Fitting a nanobody to a DUF736 protein

A tryptophan, with the largest side chain in the standard set, sat on a strand of our target, a DUF736 domain-containing protein from Alphaproteobacteria. Its two fused rings offered a broad, flat surface, while nearby loops carried charged residues. What would a nanobody need to settle on such a protein?

The target sequence: MKIGTFTKTDDGTFTGRIATLNLTADLIFQPAGDKTNDKAPDFRVVSANTNAECGAGWHEMSRNNKPYISVKIDDPSFAYPIWAALTRDDSGELSLYWDRPKAKRNDPSDTADQGETL

The starting nanobody: QVQLQESGGGLVQAGGSLRLSCTASGREINLNTNGWFRQAPGKEREFVATVISLFGDTDYADSVKGRFTISRDNAKNTVYLQMNSLKPEDTAVYYCAADEGFRATDEEDYKYWGQGTQVTVSS

A model of the two together, with the target as the first chain:
């Protein structure tokens, strides 16, 4: 699901906000500068309000050759880190997505209609 | 603790098919990246297949592309490797692997590993 919206600036920095039911945070994805190896982060994730470093980001490529940023965000109050992906959606907007892992469709019976929920 | 358990290995004739399963148990977490690796005797462990859940992206080693299919069932917390048109060269211990992130390029990108299951393809 979409949990945030971001804007890219000319220096390669991304700025935006996460807004979920219980989480609101203004974030900056700063280019990390010198990489010591291919596994080093491409971005530092920083709180815009506190300047606290709260995560990291990596350039990735989907199998359809669509670029995205894999983002890890962590805080002492989290039981586990939040992993999300920043990508351009169909409208051209830079959106941050978090979701539960989705099954690859290989058995139509596993997608049985849930019927009415309301 | 997250634990991965492979099943479905065994002996199969060349040209045959086998489906491996990998079930995750333990604490509830999103395993966004799921993969299969294999190690033949006297060789280094090599990448076989991966699936990244958020985008539905899959990738395969060239040696298995078109023959193997990775898939995931979130309701069962299970990842499958469907292996068709098996060759003696596919004989190895197969390991499932998983990670919370969306990185899938190398085995060091995977935090969680299974114990392995033997696949033997006879001529």
């Amino acid at each position: 699901m979409k949990i945030g919206t971001f804007t890219k600036t000319d220096d390669g920095t991304f700025t935006g906000r996460i807004a979920t039911l219980n989480l609101t945070a203004d974030l900056i994805f700063q280019p990390a500068g010198d990489k010591t190896n291919d596994k080093a982060p491409d971005f530092r994730v920083v709180s815009a309000n506190t300047n606290a470093e709260c995560g990291a980001g990596w350039h990735e490529m989907s199998r359809n050759n669509k670029p995205y940023i894999s983002v890890k965000i962590d805080d002492p109050s989290f039981a586990y880190p939040i992993w999300a992906a920043l990508t351009r959606d169909d409208s051209g907007e830079l959106s941050l997505y978090w979701d539960r892992p989705k099954a690859k469709r290989n058995d139509p019976s596993d997608t049985a209609d849930q019927g009415e929920t309301l | 603790q997250v634990q991965l358990q492979e099943s479905g290995g065994g002996l199969v004739q060349a040209g045959g098919s086998l489906r491996l399963s990998c079930t995750a148990s333990g604490r509830e977490i999103n395993l966004n990246t799921n993969g299969w690796f294999r190690q033949a005797p006297g060789k280094e462990r090599e990448f076989v297949a991966t699936v990244i859940s958020l985008f539905g992206d899959t990738d395969y080693a060239d040696s298995v592309k078109g023959r193997f299919t990775i898939s995931r069932d979130n309701a069962k917390n299970t990842v499958y490797l469907q292996m068709n048109s098996l060759k003696p060269e596919d004989t190895a211990v197969y390991y499932c692997a998983a990670d919370e992130g969306f990185r899938a390029t190398d085995e060091e990108d995977y935090k969680y590993w299974g114990q392995g299951t033997q696949v033997t393809v006879s001529s």

Every structure and binding effect here was computed, and however plausible, none was measured. Residues were numbered sequentially along each chain, without an antibody numbering scheme. Each step applied mutations to the running best, initially the starting nanobody, which the model could not place on the target with confidence.

1. We began in the binder's first binding loop, CDR1, with I29W, N30I and L31T, which were predicted to bind more loosely than the running best. They added a large ring and exchanged polar and nonpolar side chains. Neither version had a reliable placement, so contacts offered no explanation, and the starting design stayed.

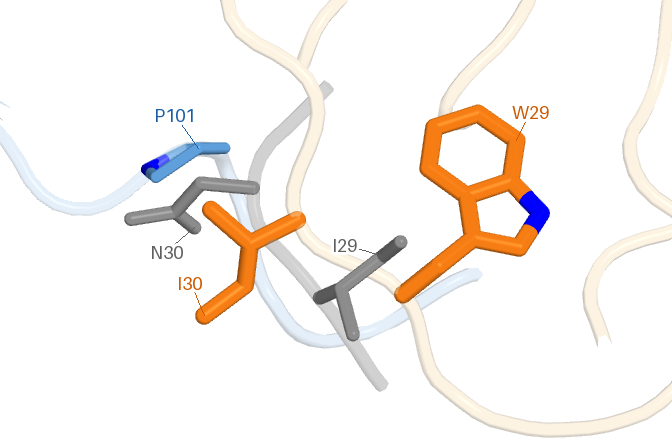
N30I and I29W near target P101, with the old binder laid onto the new pose; old side chains are gray, new ones orange and target residues blue. Dashes in these pictures mark polar contacts in a single prediction; a bond that most other predictions lack is treated as absent in the text.

2. Under R27S in CDR1, with D57N and T58K in CDR2, predicted binding was worse. Two charges were removed and one introduced, but the binder's position remained too uncertain to assign them partners. We kept none of the three.

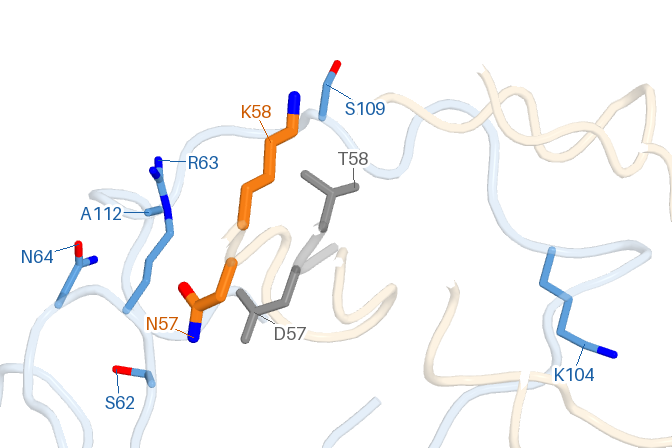
D57N and T58K with target S62, R63 and N64.

3. With S53E in CDR2, plus G101D and R103K in CDR3, modelled binding was impaired. The variant gained two acidic groups and traded arginine for lysine. It still lacked a dependable binding mode and was dropped.

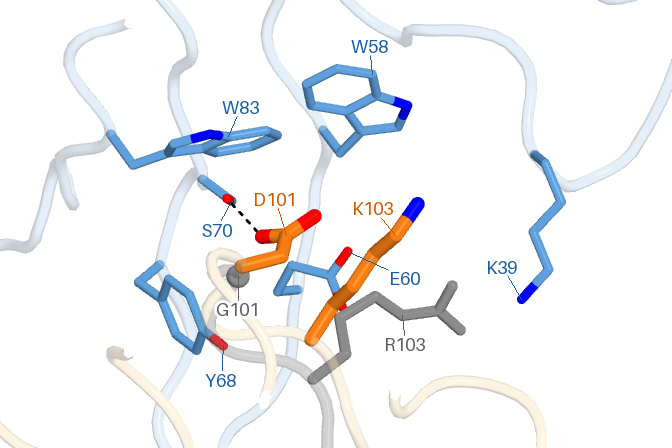
R103K and G101D near target W58, E60 and W83, with the old binder laid onto the new pose.

4. R27Y and N30L in CDR1, with F55H in CDR2, were predicted to reduce affinity. CDR1 became more hydrophobic and CDR2 more polar, yet no trustworthy interface emerged. The running best was unchanged.

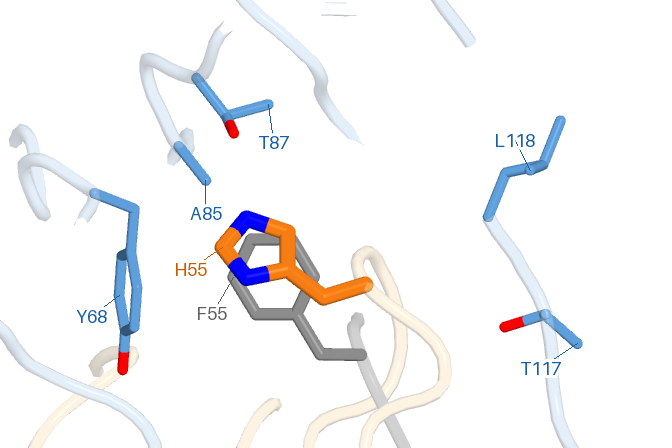
F55H with target Y68, A85 and T87.

5. F55E in CDR2, with G101D and F102W in CDR3, was computed to be unfavorable. This set added negative charge and enlarged an aromatic side chain. Again the placement was unresolved, leaving the cause unknown, and the set was discarded.

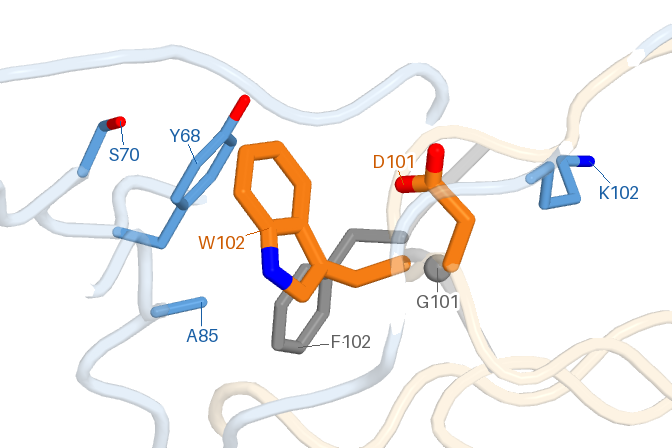
F102W and G101D near target Y68, S70 and A85, with the old binder laid onto the new pose.

6. Modelling F55L in CDR2 with F102Y and R103K in CDR3 suggested poorer binding. These were fairly conservative exchanges, and they left the binder's location just as uncertain. We stayed with the starting design.

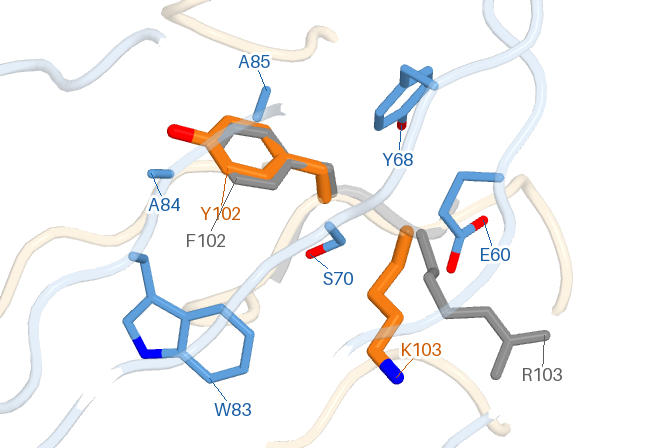
F102Y and R103K near target E60, Y68 and W83, with the old binder laid onto the new pose.

7. F102L alone, in CDR3, was predicted to bind more tightly than the running best. Now the model could place the nanobody. The leucine rested against target W83, A84 and A85, and its backbone formed a hydrogen bond with target Y68. A compact, flexible hydrocarbon presumably fitted this strand surface better than a rigid ring, consistent with the unresolved tryptophan and tyrosine variants. Here one mutation could take the credit, and it was carried forward.

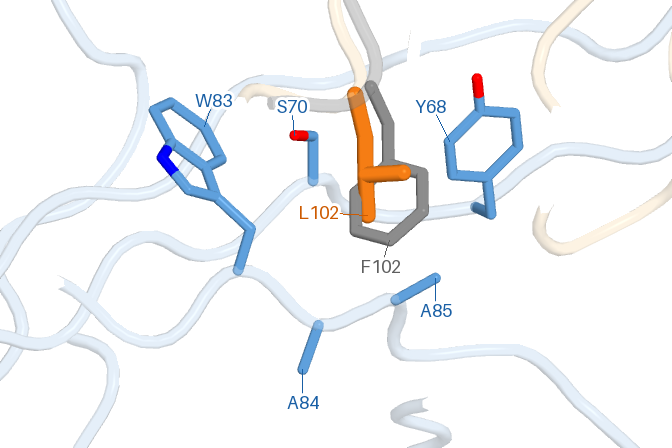
F102L with target Y68, W83, A84 and A85.

8. Under F55L in CDR2 and G101S in CDR3, predicted binding was better. Leucine kept the phenylalanine's contacts with target Y68 and A85, so a ring seemed unnecessary there. Glycine had only grazed target W83, whereas serine lay against it. That small side chain may have filled a gap, though the two mutations were not separated. Both joined the running best.

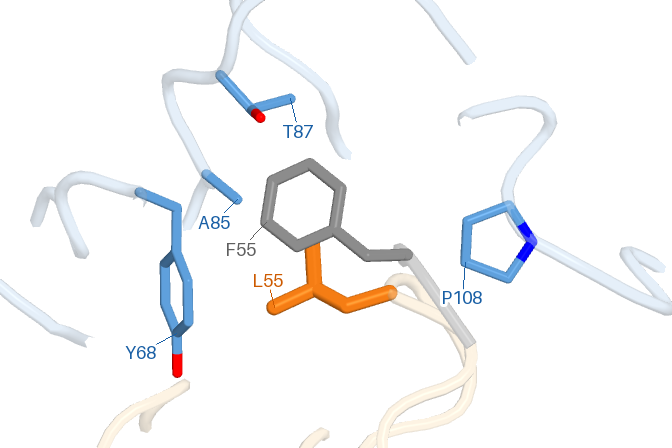
F55L with target Y68, A85 and T87.

9. With S53G and D57T in CDR2 and R103G in CDR3, modelled binding was severely impaired, and the placement became unreliable. Consider what had been there. Binder R103 had formed a salt bridge with target E60, lain against W58 and W83, and hydrogen-bonded to the backbone of K39. Binder D57 had touched target S62 and R63 and bonded to the latter's backbone, while binder S53 had no lasting partner. Losing either charged residue could have explained the result. The variant was rejected.

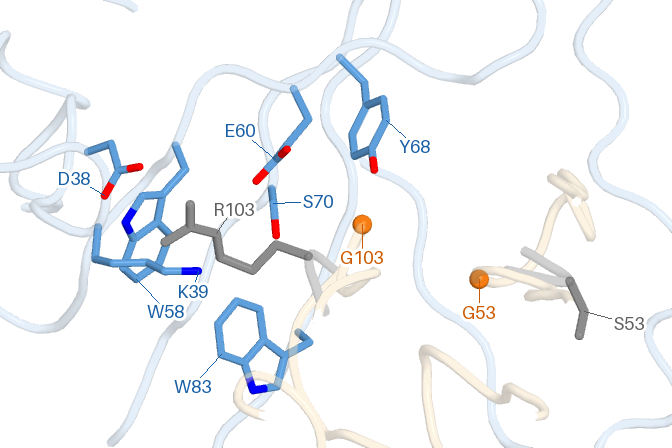
R103G and S53G near target W58, E60 and W83, with the variant laid onto the earlier design's pose.

10. D59W in CDR2, with E100I and T105R in CDR3, was predicted to enhance affinity. The aspartate had only brushed target R63, but tryptophan packed against it, as aromatic rings often do with arginine. Binder position 100 moved from target W83 to P81, a suitably nonpolar partner for isoleucine. The threonine had made no consistent contact, whereas the new arginine formed another salt bridge with target E60. Binder L102 also reached target S70. Any of these might have helped, and all three mutations were kept.

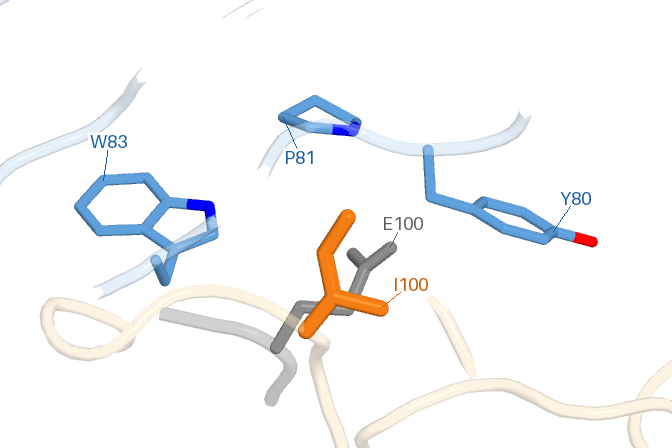
E100I with target Y80, P81 and W83.

11. L54V in CDR2, with E107A and Y110F in CDR3, was computed to be favorable. Leucine had touched target A84, W98 and D99, while the shorter valine met A85 and Y97. Neither CDR3 position engaged the target steadily, before or after. Meanwhile, binder D57 lost its hydrogen bond to the target R63 backbone, binder I100 eased away from target P81, and binder L102 left target S70. The contacts did not readily explain the gain, but this became the running best.

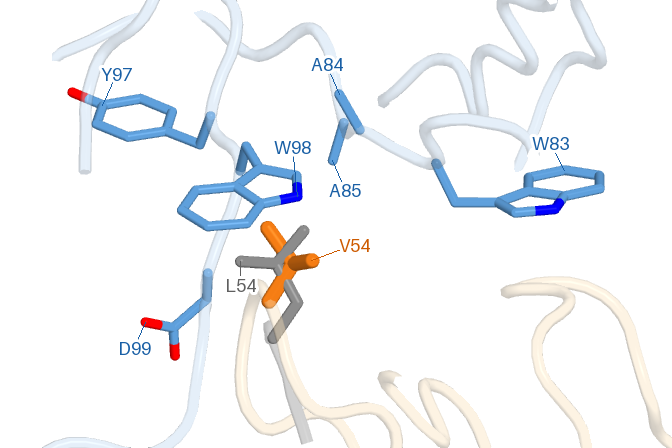
L54V with target A85, Y97, W98 and D99.

12. Modelling S53T in CDR2 with I100V and R103E in CDR3 suggested much poorer binding, with no secure placement. Binder S53 had only skimmed target D99, and binder I100 had skimmed P81 and W83. Binder R103, however, had lain along target W58, S70 and W83 while pairing with E60. Putting an acid opposite that glutamate was the likeliest problem, though it was not tested alone. Nothing was retained.

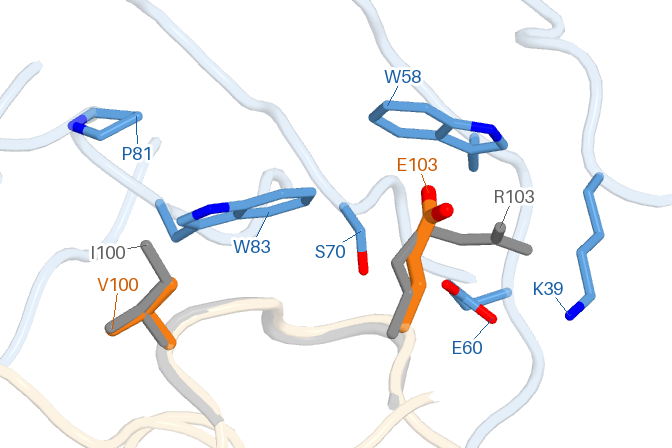
R103E and I100V near target E60, P81 and W83, with the variant laid onto the earlier design's pose.

13. I29M in CDR1, V54H in CDR2 and R103V in CDR3 were predicted to bind far more loosely than the running best. The model could no longer settle on an interface. Binder I29 had rested on target Y80, and binder V54 on A85 and Y97, so two hydrophobic contacts were altered. Valine at 103 also had neither the reach nor the charge to pair with target E60. Blame could not be divided, and the set was dropped.

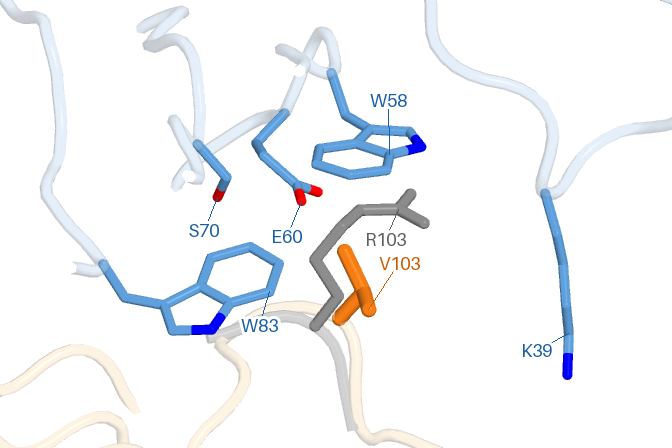
R103V near target W58, E60 and W83, with the variant laid onto the earlier design's pose.

14. Under S53H, G56N and T58L, all in CDR2, predicted binding was better. Where serine had grazed target D99, histidine packed against target P101, a common pairing of rings. Binder position 56 had no regular partner in either form. Leucine gave up the threonine's hydrogen bond to target R63 and only brushed it. However, binder D57 regained its bond to that residue's backbone, and binder W59 lay against target S62 and R63. The loop may have seated better as a whole, and all three mutations went forward.

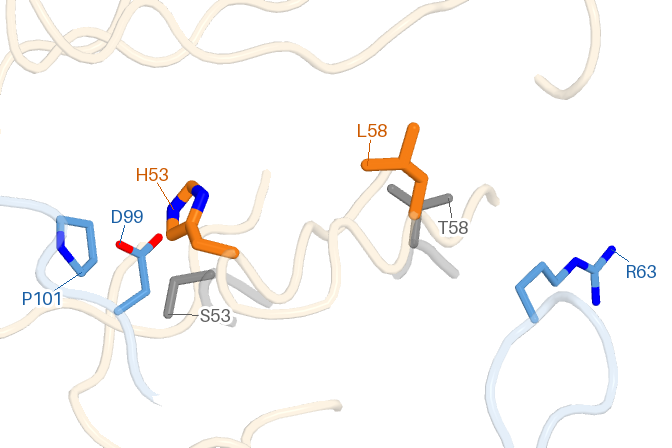
S53H and T58L with target R63, D99 and P101.

15. With L31I in CDR1, plus S101F and R105E in CDR3, modelled binding was heavily impaired, and confidence in the placement vanished. Binder L31 had made only glancing contact with target P101. Phenylalanine may have been too bulky where serine had met target W83, and R105E replaced a salt bridge to target E60 with a probable repulsion. The running best stood.

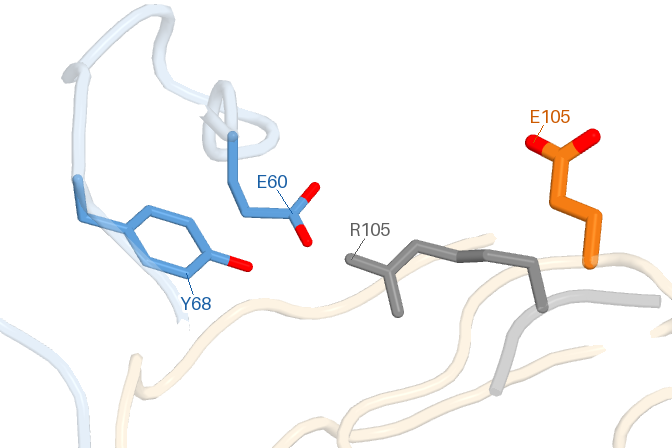
R105E near target E60 and Y68, with the variant laid onto the earlier design's pose.

16. E28A in CDR1, L58T in CDR2 and S101G in CDR3 were predicted to reduce affinity sharply. The binder shifted on the target. Its E28 had grazed target Y80 and R105, and alanine grazed only Y80. Position 58 exchanged a light touch on target R63 for a backbone hydrogen bond with N64, and glycine at 101 hardly reached target W83. Elsewhere, binder R27 lost its hydrogen bond to target Y80, binder W59 left S62, and binder R103 left W83. This widespread loosening plausibly outweighed the new bond, and the variant was set aside.

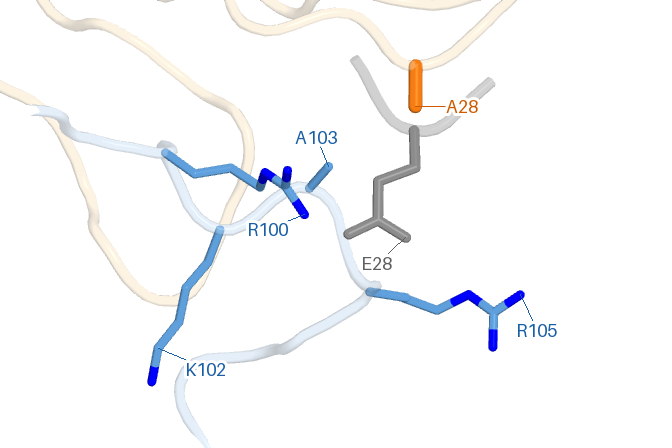
E28A with target R100, K102, A103 and R105.

17. I29L in CDR1 with R103F in CDR3 was computed to be strongly unfavorable, leaving no dependable binding mode. Leucine changed the shape of the side chain that had met target Y80. Phenylalanine could in principle pack against target W58 and W83, but could not form the salt bridge with E60. Bulk alone seemed a poor substitute for arginine, although I29L may have contributed. Neither mutation was kept.

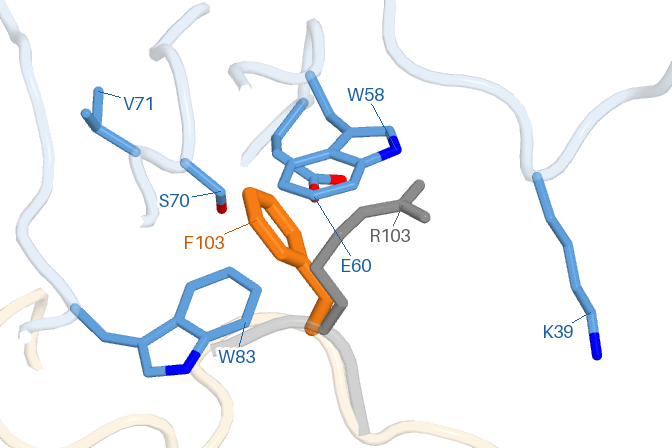
R103F near target W58, E60 and W83, with the variant laid onto the earlier design's pose.

The best design overall came from step 14 and combined the mutations of steps 7, 8, 10, 11 and 14. It had a confidently modelled interface and was predicted to bind far better than the start.

Its sequence: QVQLQESGGGLVQAGGSLRLSCTASGREINLNTNGWFRQAPGKEREFVATVIHVLNDLWYADSVKGRFTISRDNAKNTVYLQMNSLKPEDTAVYYCAADISLRARDAEDFKYWGQGTQVTVSS

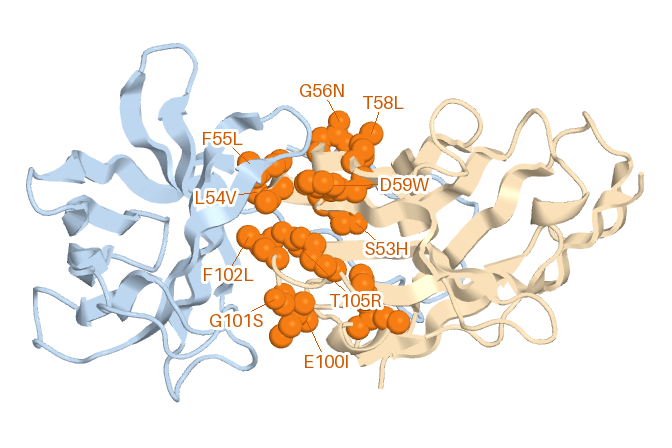
The whole final complex, with the target in pale blue, the binder in pale orange and side chains that differed from the start as orange spheres.

So what did this target want? The predictions favored a CDR3 built around target W83 and E60. That meant compact leucine at binder position 102, against W83 and the neighboring alanines, small serine at 101, and nonpolar isoleucine at 100, on target P81. Arginines at binder positions 103 and 105 both paired with E60, and the first also lay along the two tryptophans, W58 and W83.

In CDR2, the favored design placed histidine at 53 on target P101, valine at 54 on Y97, W98 and D99, and leucine at 55 on Y68 and A85. Its aspartate at 57 and tryptophan at 59 held the target's S62 and R63. In CDR1, binder R27 and I29 met target Y80, and binder N30 met D99 and R100. Framework residues A24, R72 and N77 added contacts along the target loop from P101 to K104.

The predictions argued against aromatic rings at binder position 102, acids facing target E60, and replacing binder R103. They also leaned against either bulk or glycine at binder position 101. Only F102L was tested alone, so the other preferences remained inferences from groups of mutations.